# Substitutions in a nanobody against a Bacillaceae SMI1/KNR4 family protein

Target, an SMI1/KNR4 family protein: MQAIWAEDNMGISLESATDTTVREAEERLGVVLPLTYVALVKVQNGGSLTANAVPSPSQDIQEPYIEVEELFGIGNGGIYDSPYLIKEWDLPAGIVLFSRTGHSWLAFDYRQTKENPPIVYFEVDAETMEYPLADHFDAFLEMLYVEEGEEWEDADDEDEILTHQAFESINERKE

Starting nanobody, numbered sequentially: DVQLVESGGGLVQPGGSLRLSCAASESLSGFSVMAWYRQGPGEQRELVAVIVGDDAADYADSVKGRFTISRDNAKNMVYLLMSNLRPEDTAVYYCNRGSRRPWGQGTQVTVSS

In silico complex, binder last:
């Protein structure tokens, strides 16, 4: 069985999550964290996942997938940074940020609930674009897959930006 | 898609044990979320236990320490071992892949003296 956390995460700085850690986080953030997120952080409190991509939620997004470089753990440097990052990046109040890739964010959307939040994706550029991604965190986890992006031309011959924008992330293009 | 069939429910006395089974019609990916839910009379369906992959499990507070979720990927099975059962555990129990799939018929657990 493939491990859910990537192998090179053992040097992460956040302390292991416990039932006490979770209860304190829920009190501090005023929310109920998803059971599936809690299950993950109790094994390892944040880091990179083995599966690193989900399908794009909208045709307005140029790439066919969204990179998921990491999940934030519970603590400073993790989901506790959400109030600061929300202000810094002009994101909506009432969300908890659990992942970042560049100028893009994944969040638990607590704007309409205190538990079992939907998952939303934000792209921050000249404007902030918001896309619903999944109905709940467990649905988000089921969307994860390994993106093995491969260049059309020989990689050792790349002298231009490749345009293999339509990676069929599933098959055939992997030879 | 994957069909899930629950079994193993029954009538049991308080303090007793039951093992629920969930048979999946095909292999599950390494990141599949498998979960047990329950719905008591006049109540909303609630998440009871979750397993992500083969090693990350957690539980609702009401059942922690008494219930154990496990999976056997070779047999495409997910289990819920319930021990020290209480009358408030009486419910129809459902297995699902996350919270968004069509629900099966479930399996009835009745805890009564």
């Amino acid at each position: 069985m493939q491990a859910i956390w990537a192998e090179d995460n053992m040097g992460i700085s956040l302390e292991s999550a416990t039932d006490t850690t979770v209860r304190e986080a829920e009190e501090r953030l005023g929310v109920v964290l998803p059971l599936t997120y809690v299950a993950l952080v109790k094994v390892q409190n944040g880091g990179s996942l083995t599966a690193n991509a989900v399908p794009s939620p909208s045709q307005d997004i140029q790439e066919p997938y969204i990179e998921v470089e990491e999940l934030f753990g519970i603590g400073n440097g993790g989901i506790y940074d959400s109030p600061y990052l929300i202000k810094e990046w002009d994101l909506p109040a009432g969300i908890v940020l659990f992942s970042r890739t560049g100028h893009s964010w994944l969040a638990f959307d607590y704007r309409q609930t205190k538990e079992n939040p939907p998952i939303v994706y934000f792209e921050v550029d000249a404007e902030t674009m918001e896309y619903p991604l999944a109905d709940h965190f467990d649905a988000f986890l089921e969307m994860l897959y390994v993106e093995e992006g491969e260049e059309w031309e020989d990689a050792d011959d790349e002298d231009e930006i490749l345009t293999h924008q339509a990676f069929e992330s599933i098959n055939e293009r992997k030879e | 898609d994957v069909q899930l069939v629950e079994s193993g429910g029954g009538l049991v006395q308080p303090g007793g044990s039951l093992r629920l089974s969930c048979a999946a019609s095909e292999s599950l990916s390494g990141f599949s979320v498998m979960a047990w839910y329950r719905q008591g009379p006049g109540e909303q369906r609630e998440l009871v236990a979750v397993i992500v992959g083969d090693d990350a499990a957690d539980y609702a507070d009401s059942v922690k320490g008494r219930f154990t979720i496990s999976r056997d990927n070779a047999k495409n099975m997910v289990y819920l071992l319930m021990s020290n059962l209480r009358p408030e555990d009486t419910a129809v129990y459902y297995c699902n892949r996350g919270s968004r799939r069509p629900w099966g018929q479930g399996t009835q657990v009745t805890v009564s003296s």

All structures and binding outcomes here were computed, not measured.

## Candidate 1

The binder received tyrosine in place of Val50, glycine in place of Asp54 and serine in place of Asp58, all in CDR2. Predicted binding was reduced. Val50 had rested against target Leu35 and Thr36, Asp54 had met target Met1, and Asp58 had formed a salt bridge with target Lys42. No reliable pose emerged, so crowding and lost charge pairing were only possible explanations. The starting design remained the incumbent, the best so far and the basis for further substitutions.

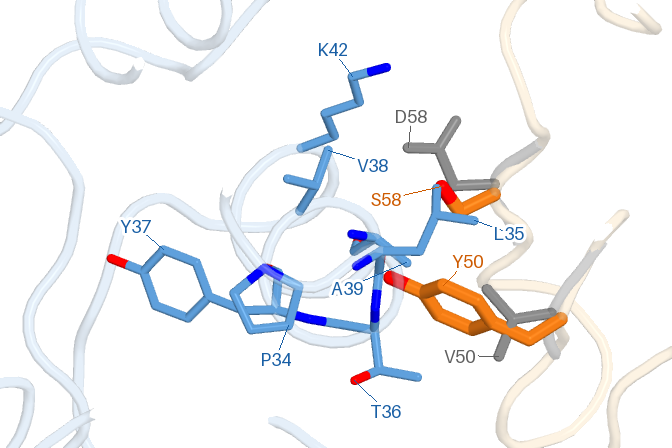
Tyr50 and Ser58 overlaid on the incumbent's pose near target Leu35 and Lys42, with old side chains gray, new ones orange and target residues blue. Each close-up shows one of several predicted models, with close polar atoms joined by dashes; the description keeps to bonds found in a majority of the models.

## Candidate 2

Arginine in place of Val33, leucine in place of Tyr59 and lysine in place of Arg100 made a poorer predicted binder, with uncertain placement. Only Val33, in CDR1, had made substantial contact, against target Asp138 and Leu141. Arginine could in principle pair with aspartate, but may have been too long here.

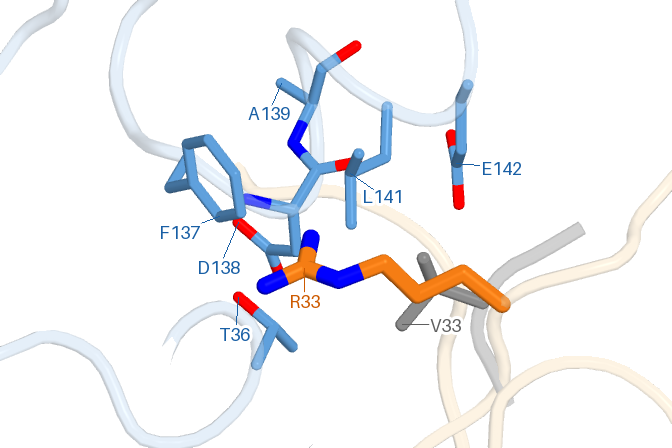
Arg33 overlaid on the incumbent's pose near target Asp138 and Leu141.

## Candidate 3

Glutamine in place of Val50 and lysine in place of Arg97 were predicted to impair binding. Arg97, in CDR3, had only grazed target Glu142. The new contacts were unresolved, but a polar amide plausibly suited target Leu35 less than valine had.

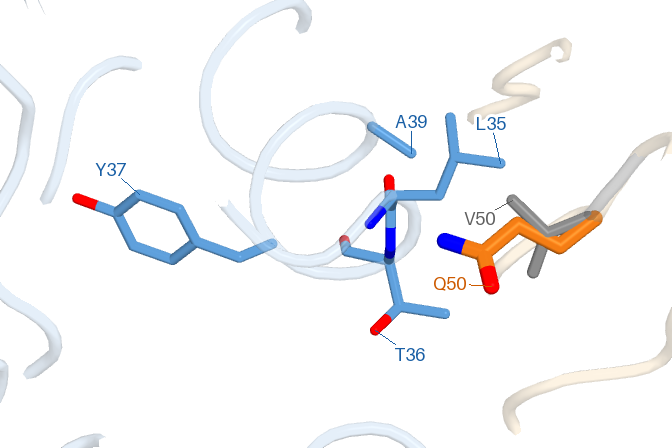
Gln50 overlaid on the incumbent's pose near target Leu35 and Thr36.

## Candidate 4

With isoleucine in place of Phe31 and tyrosine in place of Val33, the nanobody was predicted to bind more weakly. Phe31, in CDR1, had lain against target Ile4, Thr50 and Ala51. Removing that ring, or adding one beside target Leu141, might explain why no dependable pose was found.

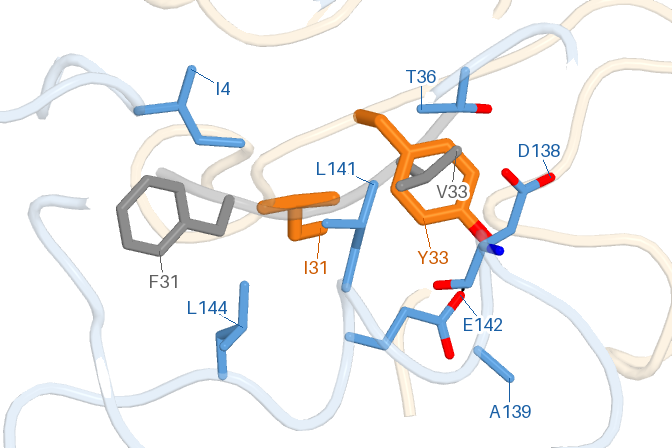
Substituted Ile31 and Tyr33 with target Ile4, Asp138 and Leu141.

## Candidate 5

Proline in place of both Val33 and Val52, with glutamate in place of Asp58, was predicted to be damaging. Val52 had nestled among target Ile4, Thr36, Leu40 and Leu141, a largely hydrophobic patch. The prolines may have distorted the backbone, although the modelled complex was too uncertain to tell.

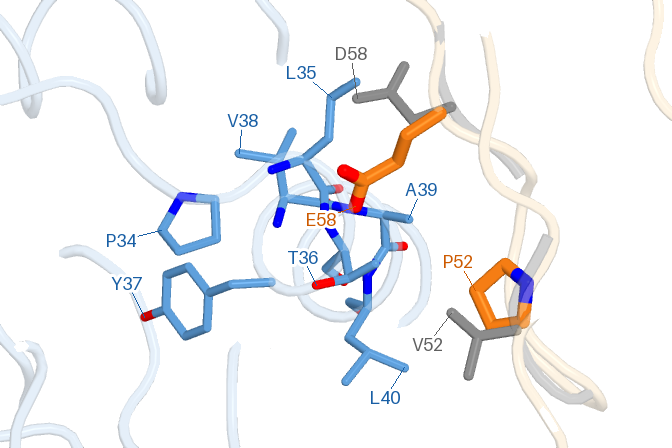
Pro52 and Glu58 overlaid on the incumbent's pose near target Leu35, Thr36 and Leu40.

## Candidate 6

Threonine in place of Ala57 and phenylalanine in place of Tyr59 made a far better predicted binder, which became the incumbent. Before and after, these CDR2 positions only brushed target Ala39 and Leu35, respectively, so their own contacts did not explain the gain. Elsewhere, Val33 gained contact with target Thr36, and Ala56 with target Leu40, suggesting closer seating against that helix.

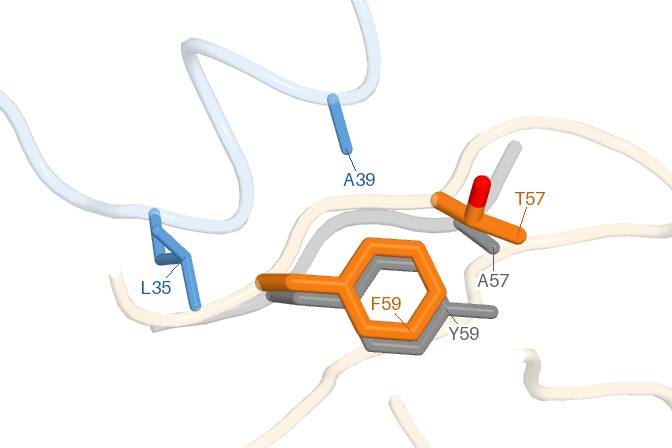
Substituted Thr57 and Phe59 with target Leu35 and Ala39.

## Candidate 7

Next came threonine in place of Ser32, leucine in place of Gly53 and glutamine in place of Phe59. Predicted binding was greatly reduced. All three original residues had made only light contact, Gly53 with target Gln2 and Ile4. Without a trustworthy pose the cause stayed unclear, though position 53 may have needed glycine's small size.

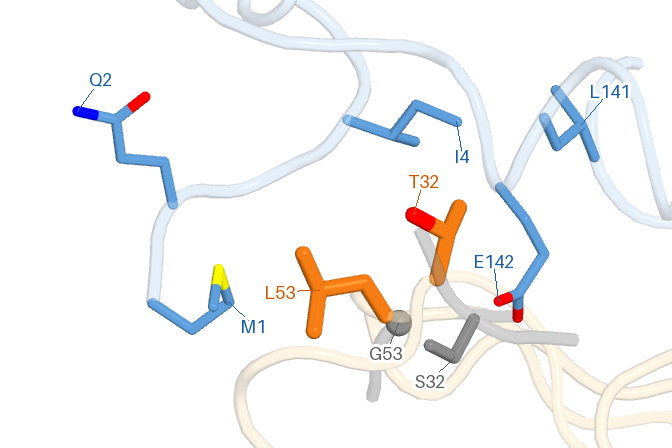
Substituted Thr32 and Leu53 with target Gln2, Ile4 and Glu142.

## Candidate 8

Isoleucine in place of Leu28 and tyrosine in place of Gly98 were predicted to impair binding severely. Leu28 had skimmed target Gln2, and Gly98 target Glu142. The variant could not be placed reliably; perhaps an aromatic ring was too bulky for this part of CDR3.

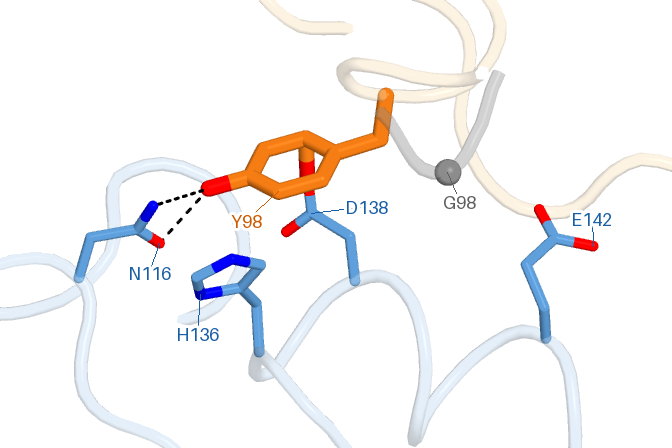
Substituted Tyr98 with target His136, Asp138 and Glu142.

## Candidate 9

Lysine in place of Val33 and serine in place of Ala56 gave a much poorer predicted binder. Val33 had fitted against target Thr36, Asp138 and Leu141, and Ala56 against target Ala39 and Leu40. Both substitutions put polar groups where small nonpolar ones had met leucines, a possible reason that no convincing complex formed.

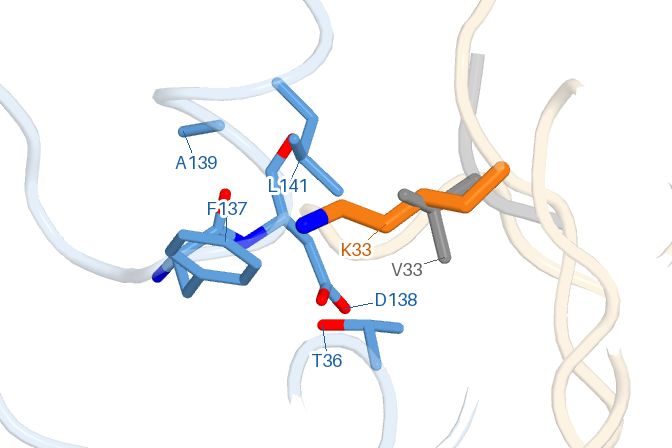
Lys33 overlaid on the incumbent's pose near target Thr36, Asp138 and Leu141.

## Candidate 10

With tyrosine in place of Gly30, isoleucine in place of Asp55 and leucine in place of Ala56, predicted binding was sharply reduced. Gly30's backbone had hydrogen-bonded to target Gln2, while Asp55 had scarcely reached target Val43. Added bulk may have disturbed that bond or the fit against target Leu40, but the new arrangement was uncertain.

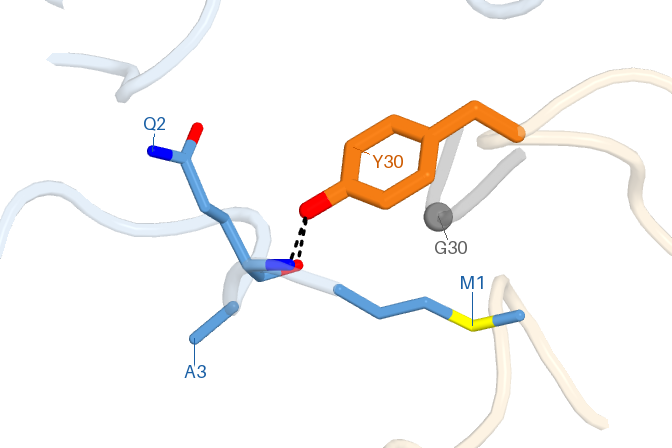
Substituted Tyr30 with target Met1, Gln2 and Ala3.

## Candidate 11

Leucine in place of Gly30 and arginine in place of Asp58 were predicted to be highly damaging, leaving no clear pose. Asp58 had paired with target Lys42, though close to the like-charged target Asp19. Charge reversal may have cost more than it relieved, and losing the flexible glycine could also have mattered.

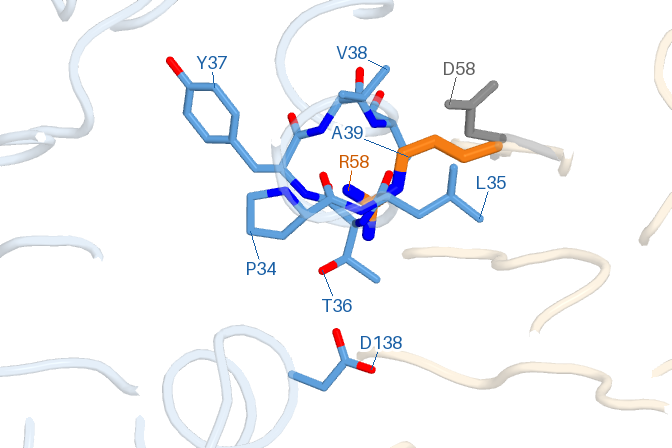
Arg58 overlaid on the incumbent's pose near target Leu35, Val38 and Ala39.

## Candidate 12

A variant with methionine in place of Asp55, proline in place of Arg97 and phenylalanine in place of Ser99 was predicted to bind far more weakly. In the incumbent, Arg97 formed a salt bridge with target Glu142, while the other two were peripheral. Proline could not supply that charge and may have reshaped CDR3, though its contacts were undetermined.

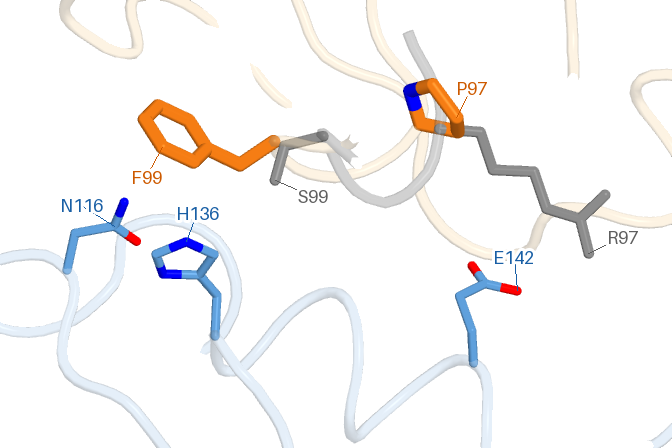
Substituted Pro97 and Phe99 with target His136 and Glu142.

## Candidate 13

Leucine in place of Asp54, asparagine in place of Arg97 and isoleucine in place of Ser99 greatly reduced predicted binding. Asp54 had hydrogen-bonded to the backbone of target Gln2, which a leucine side chain cannot do, and the charge facing target Glu142 was again removed. Either loss might account for the unsettled pose.

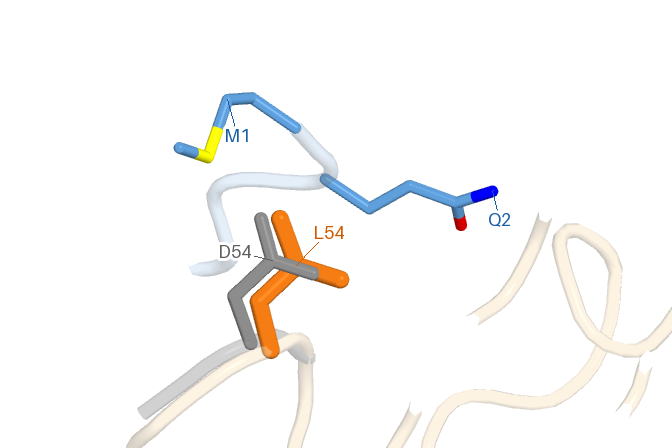
Leu54 overlaid on the incumbent's pose near target Met1 and Gln2.

## Candidate 14

With tyrosine in place of Phe31, arginine in place of Ser32 and asparagine in place of Gly98, predicted binding was improved, making this the incumbent. Phe31 had contacted target Ile4, Leu49, Ala51, Leu141 and Leu144, whereas Tyr31 merely grazed target Met1 and Glu142. Arg32 appeared to take over: it lay against target Ile4 and Leu144, hydrogen-bonded to the backbone of target Leu141 and Leu144, and bonded through its own backbone to target Glu142. Arginine's long hydrocarbon stem and hydrogen-donating tip suit such a mixed surface.

Asn98 added a hydrogen bond to target Asp138, and Asp58 gained contact with target Val38, although Arg97 lost its salt bridge. No single substitution could be credited.

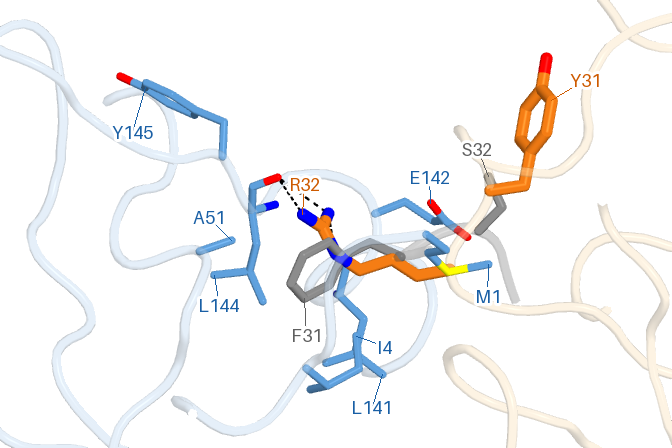
Tyr31 and Arg32 near target Ile4, Leu141 and Leu144, with the previous binder overlaid on the new pose.

## Candidate 15

Tryptophan in place of Gly53, asparagine in place of Asp55 and lysine in place of Asn98 produced a far poorer predicted binder, without a reliable placement. Asp55 had lacked steady contact. Tryptophan may have crowded target Met1 and Ile4, while lysine, despite its complementary charge, may have fitted target Asp138 less well than the short amide.

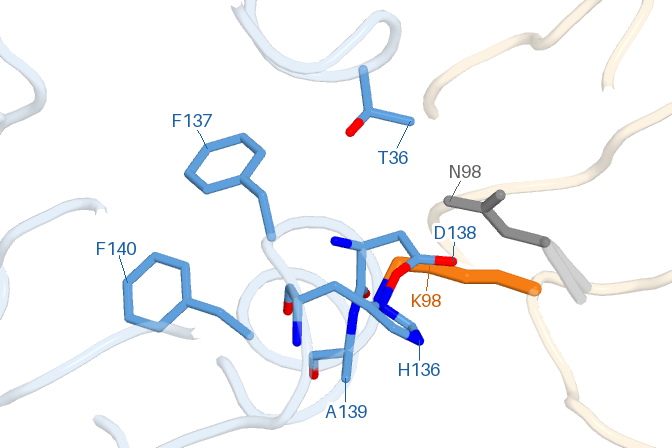
Lys98 overlaid on the incumbent's pose near target His136 and Asp138.

## Candidate 16

Glutamate in place of Asp54 and threonine in place of Arg100 were predicted to be advantageous, and both were carried forward. Glu54 settled against target Met1, which Asp54 had by then only brushed, perhaps owing to its extra methylene. Thr100 met target Asp135, whereas Arg100 had had no steady partner. The salt bridge from Arg97 to target Glu142 also returned.

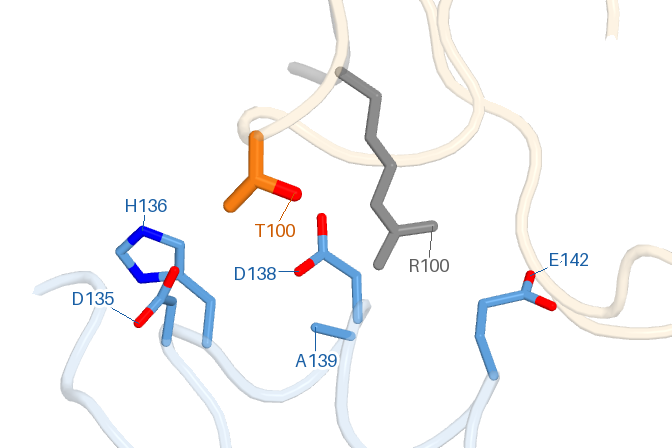
Substituted Thr100 with target Asp135, His136 and Glu142.

## Candidate 17

Given leucine in place of Val52, isoleucine in place of Glu54 and valine in place of Asp58, the nanobody was predicted to bind much more weakly. Leucine may have overfilled Val52's site among target Ile4, Thr36, Leu40 and Leu141, and Val58 could not form a salt bridge with target Lys42. The pose was too doubtful to separate these possibilities.

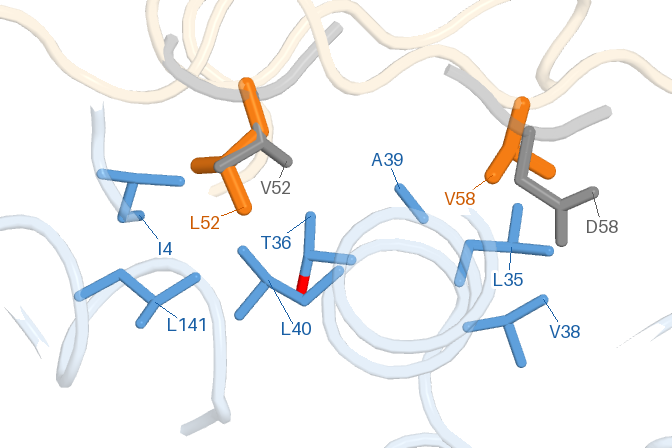
Substituted Leu52 and Val58 with target Ile4, Leu35 and Leu40.

## What the predictions favored

Candidate 16 was the best overall, a far better predicted binder than the start. It carried the substitutions Tyr31, Arg32, Glu54, Thr57, Phe59, Asn98 and Thr100.

Final nanobody: DVQLVESGGGLVQPGGSLRLSCAASESLSGYRVMAWYRQGPGEQRELVAVIVGEDATDFADSVKGRFTISRDNAKNMVYLLMSNLRPEDTAVYYCNRNSTRPWGQGTQVTVSS

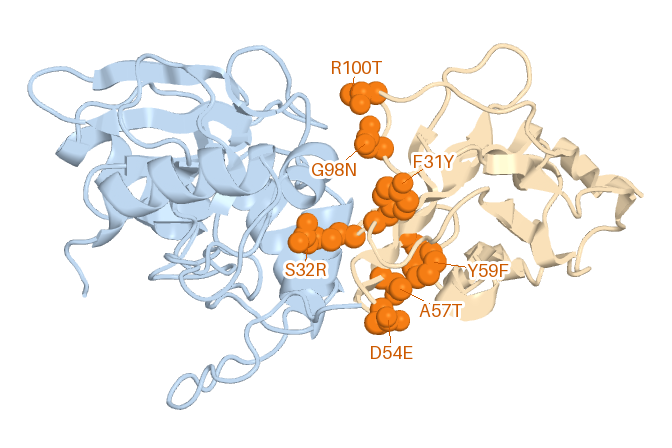
The final complex, with the target pale blue, the binder pale orange and substituted side chains as orange spheres.

The predictions favored a compact nonpolar center: binder Val33, Val50, Val52 and Ala56, assisted by framework Leu47, covering target Ile4, Leu35, Thr36, Ala39, Leu40 and Leu141. Around it they favored salt bridges from binder Asp58, Lys64 and Arg97 to target Lys42, Asp19 and Glu142, respectively, and hydrogen bonds from Arg32 to the target backbone. Binder Glu54, Asn98 and Thr100 added contacts with target Met1, Asp138 and Asp135, while the Thr57 and Phe59 pair seemed to help indirectly.

Because substitutions always came in groups, the warnings remained inferences. The predictions disfavored designs that put larger, polar or proline residues in the nonpolar center, added bulk at binder Gly30 or Gly53, placed long or aromatic side chains at binder position 98, or replaced binder Asp58 or Arg97.